Binder substitutions against PtsN

The target is PtsN, a PTS IIA-like nitrogen-regulatory protein from Pseudomonadota: MQTQQAAIGGHPDLPRRRVATPAAIRLADACPPHNILLDVPVESAIQLFDLAARHIERGSGVPAERIRTELIRREQLGSTGLGQGVAIPHARIDGLGSAVALFVRALYPFAFNAPDRKPVREFIVLALPKADDRAHLELLADAARCFSDRPFRQASRDALTPDEIHQLMQRTY

The starting design is a 65-residue minibinder: RSEIRELFKELLESLEKEVKKQKGSKAKEFRKELKEIQKEFEDSDDDNPYLFFRAIKLFFRLVNR

Predicted structure:
């Protein structure tokens, strides 16, 4: 009976053996704290994608217009909203050398054509290299795992700093 | 290439388990959607990330009912 451990949420169990680093890329690896943008004043998908594209250009050198265009094009094929106020916009970007993830929390939720018809406030935006299909699926799955977890969504809404979000992404390992 | 297809199969297996837990008329809608994804998986290329995201969306709906 481990009532004390169940009552102290967020306390990680000490692993009995080190998990070997897999070849798979993880969300936290692609989303360092400087890619975590909290309470930003974006009010639409277009503003979100422009913000994300400019941020990714600074880190990768890939032109923001290319990134923005591919995010828009992918979103037009079908909404990347999940419901419950979260979405995972993503696109494959020609010229990108490695995957980049942003966590973006808008100041206020806005319409994003989510399947539950509710506005979206929190986004994991994935920019994916065309040359690495495995990283593509693994990052999508890891981002989805995070947003599918109700405790994660509760904690990310209340987080005050990028480091808190980054630590939440690491705990799901 | 076969590694990517195995990841997709794992997600589909997880979906099957979650759909079996569902009851009533909503369960019929989930089963139909899963069958459509499974059929497209069998008929299409191994590395279809658009289809993979459709499967993710279904999974999210099942575990967050």
């Amino acid at each position: 009976m481990q009532t004390q451990q169940a009552a102290i949420g967020g306390h990680p169990d000490l692993p009995r053996r080190r998990v070997a680093t897999p070849a798979a890329i993880r969300l936290a690896d692609a989303c360092p704290p400087h890619n975590i943008l909290l309470d930003v004043p974006v009010e639409s998908a277009i503003q979100l994608f422009d913000l994300a594209a400019r941020h990714i250009e600074r880190g990768s050198g890939v032109p923001a217009e290319r990134i923005r265009t591919e995010l828009i094009r992918r979103e037009q094929l079908g909404s990347t909203g999940l419901g419950q106020g979260v979405a995972i916009p993503h696109a494959r970007i020609d010229g990108l050398g490695s995957a980049v993830a942003l966590f973006v929390r808008a100041l206020y939720p806005f319409a994003f054509n989510a399947p539950d018809r509710k506005p979206v406030r929190e986004f994991i935006v994935l920019a994916l290299p065309k040359a690495d299909d495995r990283a593509h699926l693994e990052l999508l799955a890891d981002a989805a795992r995070c947003f599918s977890d109700r405790p994660f969504r509760q904690a990310s809404r209340d987080a005050l700093t990028p480091d808190e979000i980054h630590q939440l992404m690491q705990r799901t390992y | 290439r076969s590694e990517i297809r195995e990841l997709f199969k794992e997600l589909l297996e997880s979906l099957e388990k979650e759909v079996k837990k569902q009851k009533g008329s909503k369960a019929k809608e989930f089963r139909k959607e899963l069958k459509e994804i499974q059929k497209e998986f069998e008929d299409s290329d191994d590395d279809n990330p658009y289809l993979f995201f459709r499967a993710i969306k279904l999974f999210f709906r099942l575990v967050n009912r």

All structures and binding outcomes here are computed, not measured. At the start, the binder's third helix lies across a largely hydrophobic target surface that includes Leu82, Leu137, Leu140 and Ala144, while its first helix reaches target Arg134 and Glu138. Each mutant carries substitutions in the incumbent, the best binder so far, and is compared with it.

1. Is the mutant with glutamate 3 to aspartate, lysine 57 to alanine and asparagine 64 to aspartate predicted to bind worse than the incumbent? Result: Yes, worse. Asp3 keeps the salt bridge to target Arg134, and Asp64 trades hydrogen bonds for salt bridges to target Arg150 and Arg153. Ala57 loses the hydrogen bond to target Ser79's backbone, and binder Leu7 and Phe53 lose some packing. The new charge pairs apparently cannot compensate.

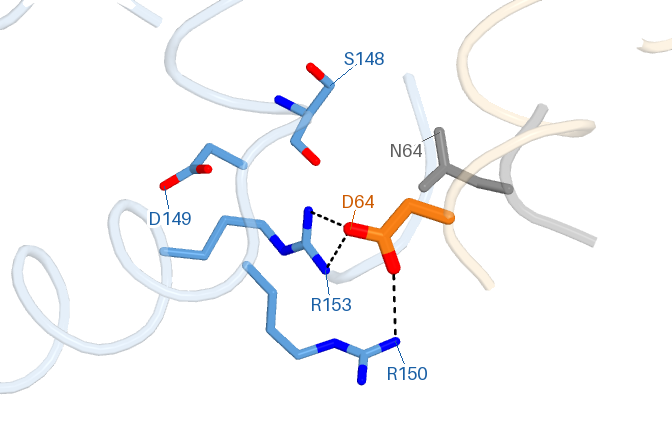
Asparagine 64 to aspartate near target Ser148, Arg150 and Arg153, with the old side chain gray, the new one orange and target residues blue. Throughout, dashed lines are the polar contacts of just the one model drawn; the discussion ignores those that don't recur across predictions.

2. What is the predicted binding consequence of phenylalanine 52 to methionine, phenylalanine 53 to leucine and phenylalanine 60 to histidine? Result: Greatly reduced binding. The mutant cannot be placed reliably on the target. The three rings covered target Leu137, Leu140, Leu82 and their neighbours, so replacing them together probably removes too much hydrophobic contact.

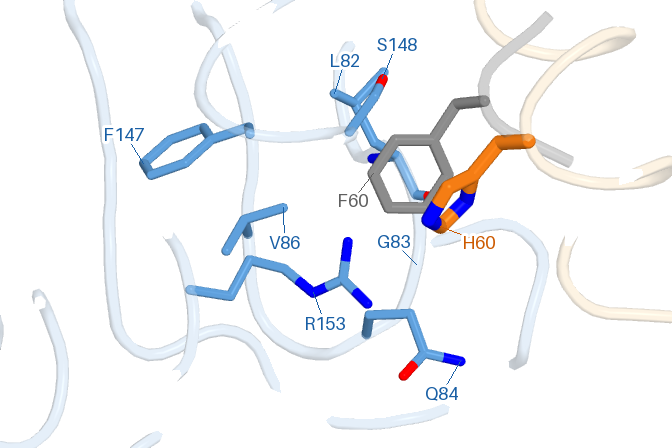
Phenylalanine 60 to histidine near target Leu82, Gln84 and Ser148.

3. Do isoleucine 56 to leucine and phenylalanine 60 to histidine weaken predicted binding? Result: No, they strengthen it, and this mutant becomes the incumbent. Leu56 adds target Ala141 to its contacts with Leu140 and Ala144. His60 covers less surface, but its polar ring hydrogen-bonds to target Ser148 and the Gly83 backbone. Either substitution could be responsible, and histidine alone is unlikely to explain the previous loss.

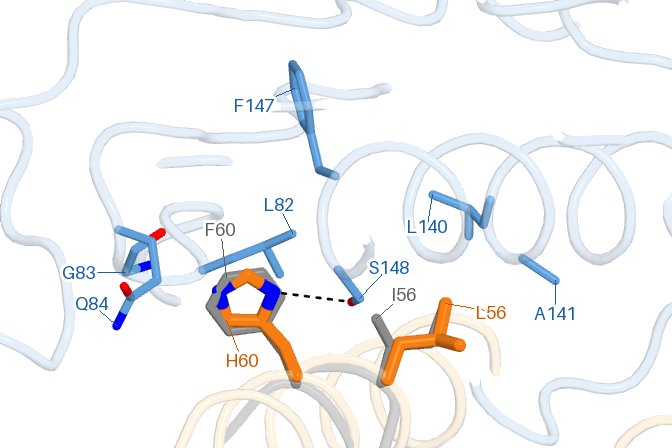
Isoleucine 56 to leucine and phenylalanine 60 to histidine near target Gly83, Leu140, Ala141 and Ser148.

4. Up, down or flat: how do isoleucine 4 to leucine, lysine 57 to arginine and phenylalanine 59 to aspartate affect predicted binding? Result: Down. Arg57 keeps lysine's contacts and adds target Pro115, but Leu4 leaves target Asp133, and Asp59 abandons the target's Pro12–Leu14 loop. The binder shifts and its first helix loses contacts. A short, charged side chain plausibly suits that loop less than a ring does.

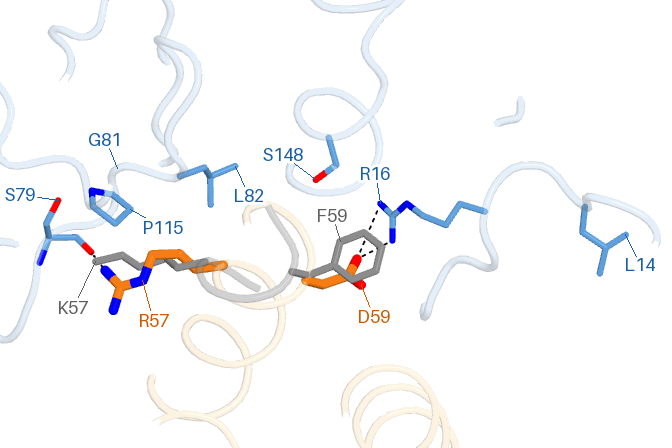
Lysine 57 to arginine and phenylalanine 59 to aspartate near target Leu14, Ser79 and Pro115.

5. Does the mutant with leucine 56 to glutamate and histidine 60 to phenylalanine gain or lose predicted affinity? Result: It loses a great deal. Glu56 forms a salt bridge with target Arg16 but gives up Leu140 and Ala141. Phe60 exchanges hydrogen bonds for broader packing. Since the starting design accommodates Phe60, the likelier cause is a charge placed against a hydrophobic patch.

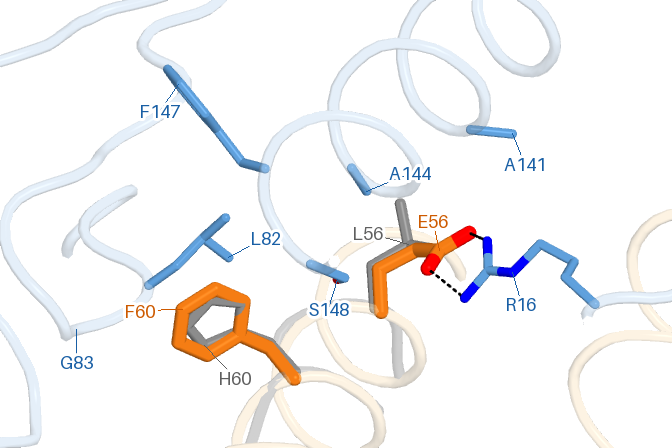
Leucine 56 to glutamate and histidine 60 to phenylalanine near target Arg16, Leu82 and Ala144.

6. Do leucine 56 to phenylalanine and asparagine 64 to threonine weaken or strengthen predicted binding? Result: They weaken it sharply, leaving no dependable binding arrangement. A ring may crowd target Ala141 and Ala144, while threonine may be too short for asparagine's hydrogen bonds to target Arg153 and the Ser148 backbone.

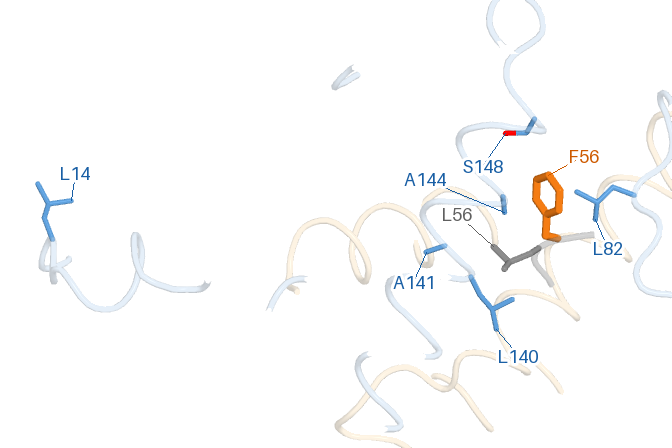
Leucine 56 to phenylalanine near target Leu140, Ala141 and Ala144.

7. Is the mutant with isoleucine 4 to valine and lysine 17 to glutamine predicted to bind worse than the incumbent? Result: No, they are comparable, and the incumbent stays. The smaller Val4 still reaches target Asp133, Arg134 and Leu137. Neither residue at binder position 17 makes lasting contact.

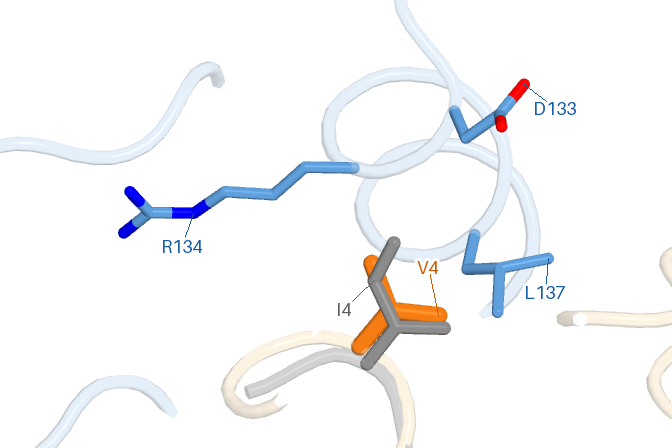
Isoleucine 4 to valine near target Asp133, Arg134 and Leu137.

8. What is the predicted binding consequence of leucine 56 to threonine and lysine 57 to arginine? Result: Greatly reduced binding, with no trustworthy placement. Arg57 kept its contacts in mutant 4, so suspicion falls on threonine, which is smaller and more polar than leucine and may cover target Leu140 and Ala144 poorly.

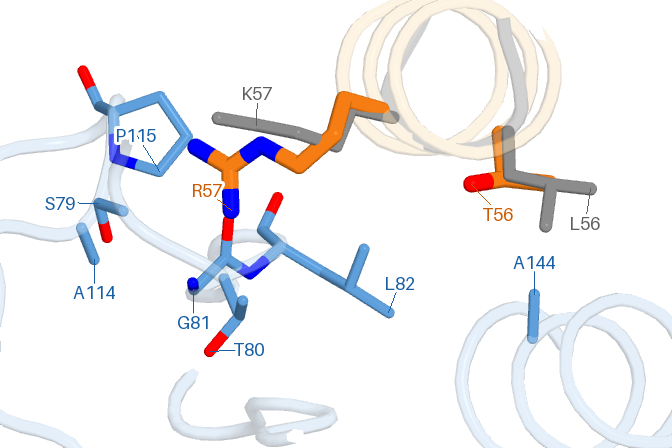
Leucine 56 to threonine and lysine 57 to arginine, laid onto the earlier design's pose, near target Ser79, Leu82 and Ala144.

9. Do glutamate 3 to leucine and leucine 7 to alanine weaken predicted binding? Result: Yes, greatly. Leu3 cannot form the salt bridge to target Arg134. Ala7 loses target Leu137 and Glu138 and only grazes Pro15 and Arg17. Together they seem to loosen the first helix's hold.

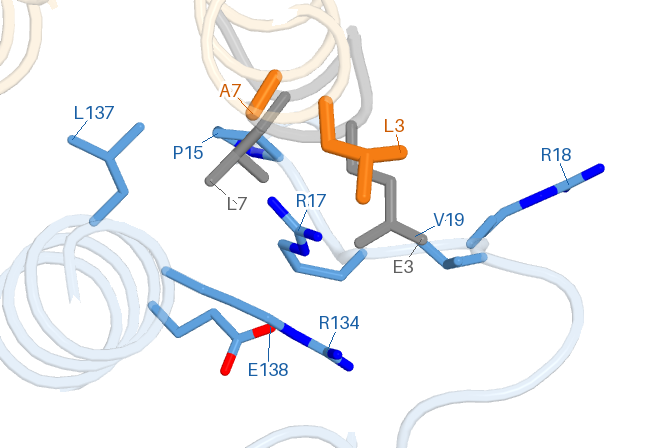
Glutamate 3 to leucine and leucine 7 to alanine near target Pro15, Arg134 and Glu138.

10. Up, down or flat: how do isoleucine 4 to valine, glutamate 6 to lysine, serine 14 to threonine and histidine 60 to phenylalanine affect predicted binding? Result: Flat, so none is kept. Val4 holds its contacts, Lys6 makes no steady ones, and Thr14 loses the hydrogen bond to target Asp13's backbone. Phe60 spreads onto target Val86 and Phe147, perhaps offsetting its lost hydrogen bonds. This further implicates Glu56 in mutant 5.

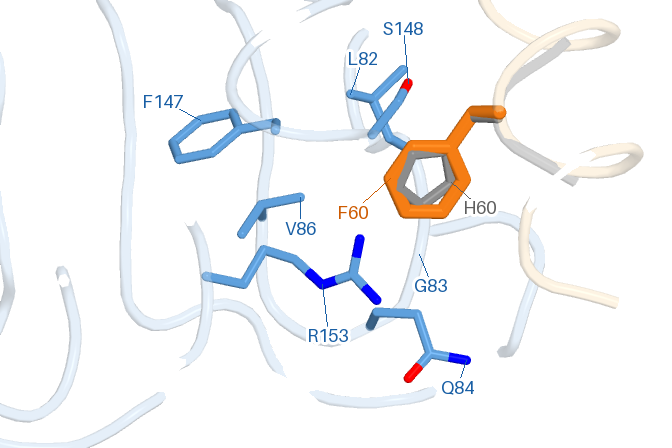
Histidine 60 to phenylalanine near target Leu82, Val86 and Phe147.

11. Does the mutant with glutamate 3 to lysine, glutamate 10 to aspartate, phenylalanine 52 to tyrosine and leucine 56 to phenylalanine gain or lose predicted affinity? Result: It loses heavily, and its position on the target is uncertain. Lys3 could repel target Arg134, Asp10 may fall short of target Arg18, and Tyr52 brings a hydroxyl toward target Leu137 and Ala141. Phe56 again accompanies a large loss, though it is not isolated.

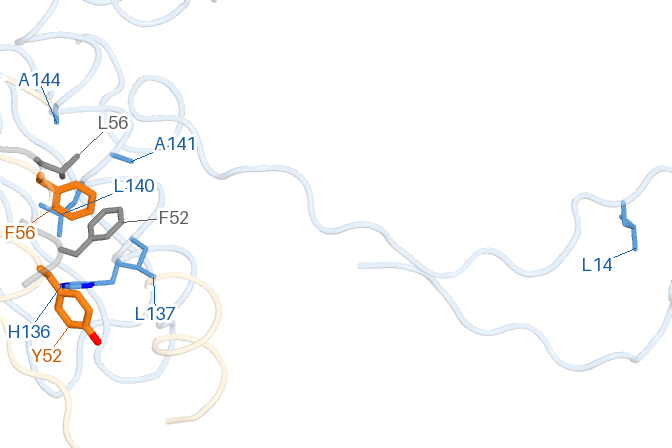
Phenylalanine 52 to tyrosine and leucine 56 to phenylalanine near target Leu137, Leu140 and Ala141.

12. Do isoleucine 4 to asparagine, proline 49 to aspartate and tyrosine 50 to phenylalanine weaken or strengthen predicted binding? Result: They strengthen it, giving a new incumbent. Asp49 replaces contact with target His136 by a salt bridge to Arg92, a plausible source of the gain. Phe50 still rests against target Arg74 and Leu77. Asn4 keeps target Asp133 and Leu137, although the first helix loses several other contacts.

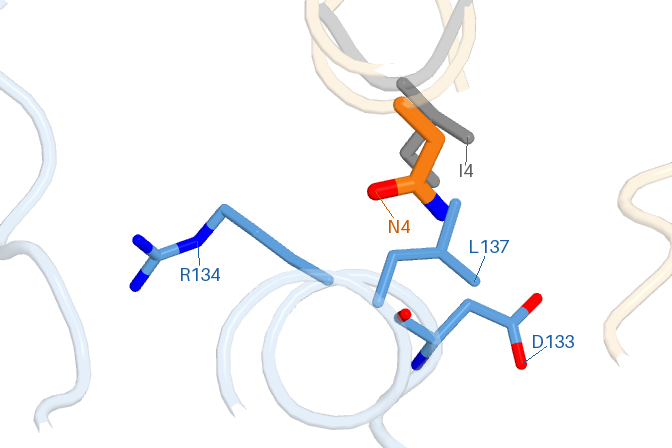
Isoleucine 4 to asparagine near target Asp133, Arg134 and Leu137.

13. Is the mutant with arginine 1 to lysine, lysine 57 to glutamate and valine 63 to alanine predicted to bind worse than the incumbent? Result: No, they are comparable, and the incumbent stays. Binder positions 1 and 63 make little contact either way. Glu57 loses the hydrogen bond to target Ser79 but lies against Leu82 and Pro115, suggesting that neither that bond nor a positive charge is essential.

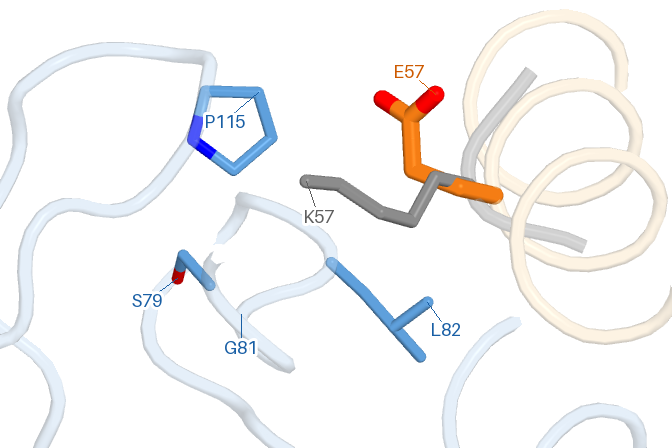
Lysine 57 to glutamate near target Ser79, Leu82 and Pro115.

14. What is the predicted binding consequence of arginine 1 to serine, glutamate 6 to glutamine, phenylalanine 8 to isoleucine and phenylalanine 59 to tyrosine? Result: Enhanced binding, and this mutant becomes the incumbent. Tyr59 keeps target Ser148, adds Pro12 and Leu14, and hydrogen-bonds to the Pro12 backbone. Binder Asn4 and the Ser1 backbone gain hydrogen bonds to target Asp132, while Gln6 and Ile8 make no steady contact. Both newly bonded regions may contribute.

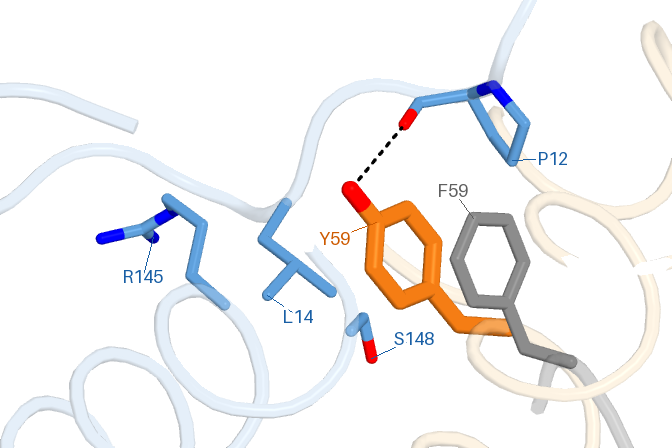
Phenylalanine 59 to tyrosine near target Pro12, Leu14 and Ser148.

15. Do serine 14 to valine, phenylalanine 50 to tyrosine and arginine 65 to asparagine weaken predicted binding? Result: No, it looks unaffected, and the incumbent stays. Val14 swaps a hydrogen bond to target Asp13's backbone for contact with Pro12, and Asn65 stays clear of the target. Tyr50 meets target Arg74 and Leu77 as before, so its hydroxyl appears to matter little.

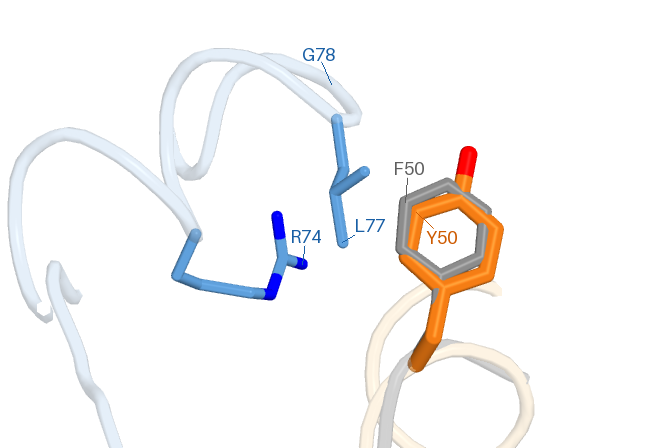
Phenylalanine 50 to tyrosine near target Arg74 and Leu77.

16. Up, down or flat: how do glutamate 3 to aspartate, leucine 7 to phenylalanine and leucine 15 to tryptophan affect predicted binding? Result: Far down. Asp3 forms a salt bridge with target Arg134, and Trp15 engages the target's Pro12–Leu14 loop. Phe7 trades target Pro15 and Glu138 for Leu137, and binder Ser14 loses its hydrogen bond. The contacts do not readily explain so large a drop, though the bulkier rings may fit poorly.

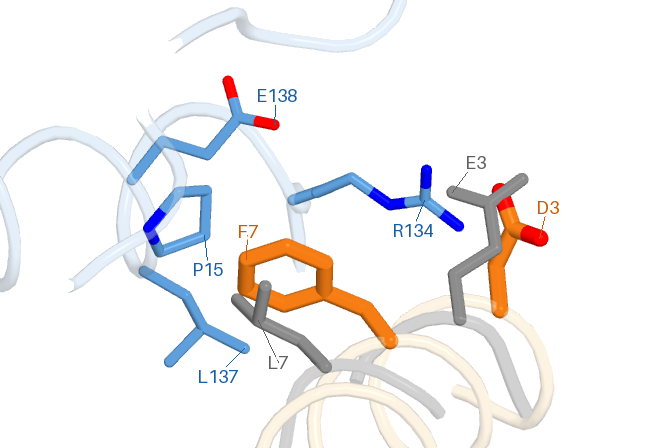
Glutamate 3 to aspartate and leucine 7 to phenylalanine near target Pro15, Arg134 and Leu137.

The best design overall is mutant 14, which also carries the substitutions of mutants 3 and 12. It has a confidently modelled interface and is predicted to bind far better than the start: SSENRQLIKELLESLEKEVKKQKGSKAKEFRKELKEIQKEFEDSDDDNDFLFFRALKLYHRLVNR

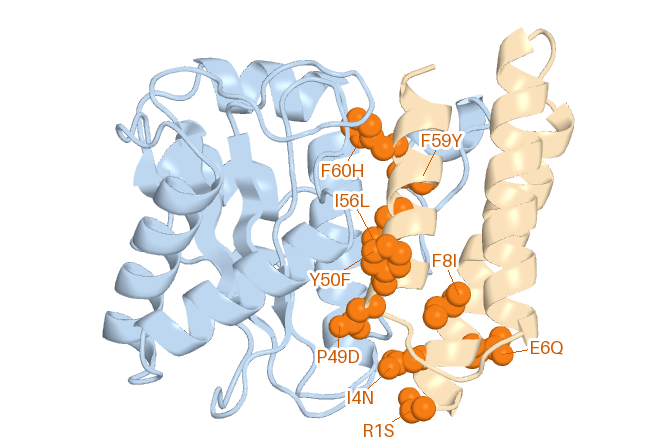
The whole final complex, with the target pale blue, the binder pale orange and side chains that differ from the start as orange spheres.

The predictions favor a hydrophobic centre on the binder's third helix: Phe52 and Phe53 against target Leu137, Leu140 and Leu82, and a medium-sized aliphatic residue such as Leu56 over target Ala141 and Ala144. Around it, they favor Asp49 paired with target Arg92, Tyr59 reaching the target's Pro12 backbone, and Asn64 bonding to target Ser148 and Arg153. Binder position 60 accepts histidine or phenylalanine, and position 50 phenylalanine or tyrosine. On the first helix, they favor keeping Glu3 and Leu7 near target Arg134, with Ser1 and Asn4 bonding to target Asp132.

Because substitutions came in groups, individual credit remains an inference. The predictions argue against charged, polar or aromatic residues at binder position 56, aspartate at 59, a much smaller or larger residue at 7, and replacing the central phenylalanines together.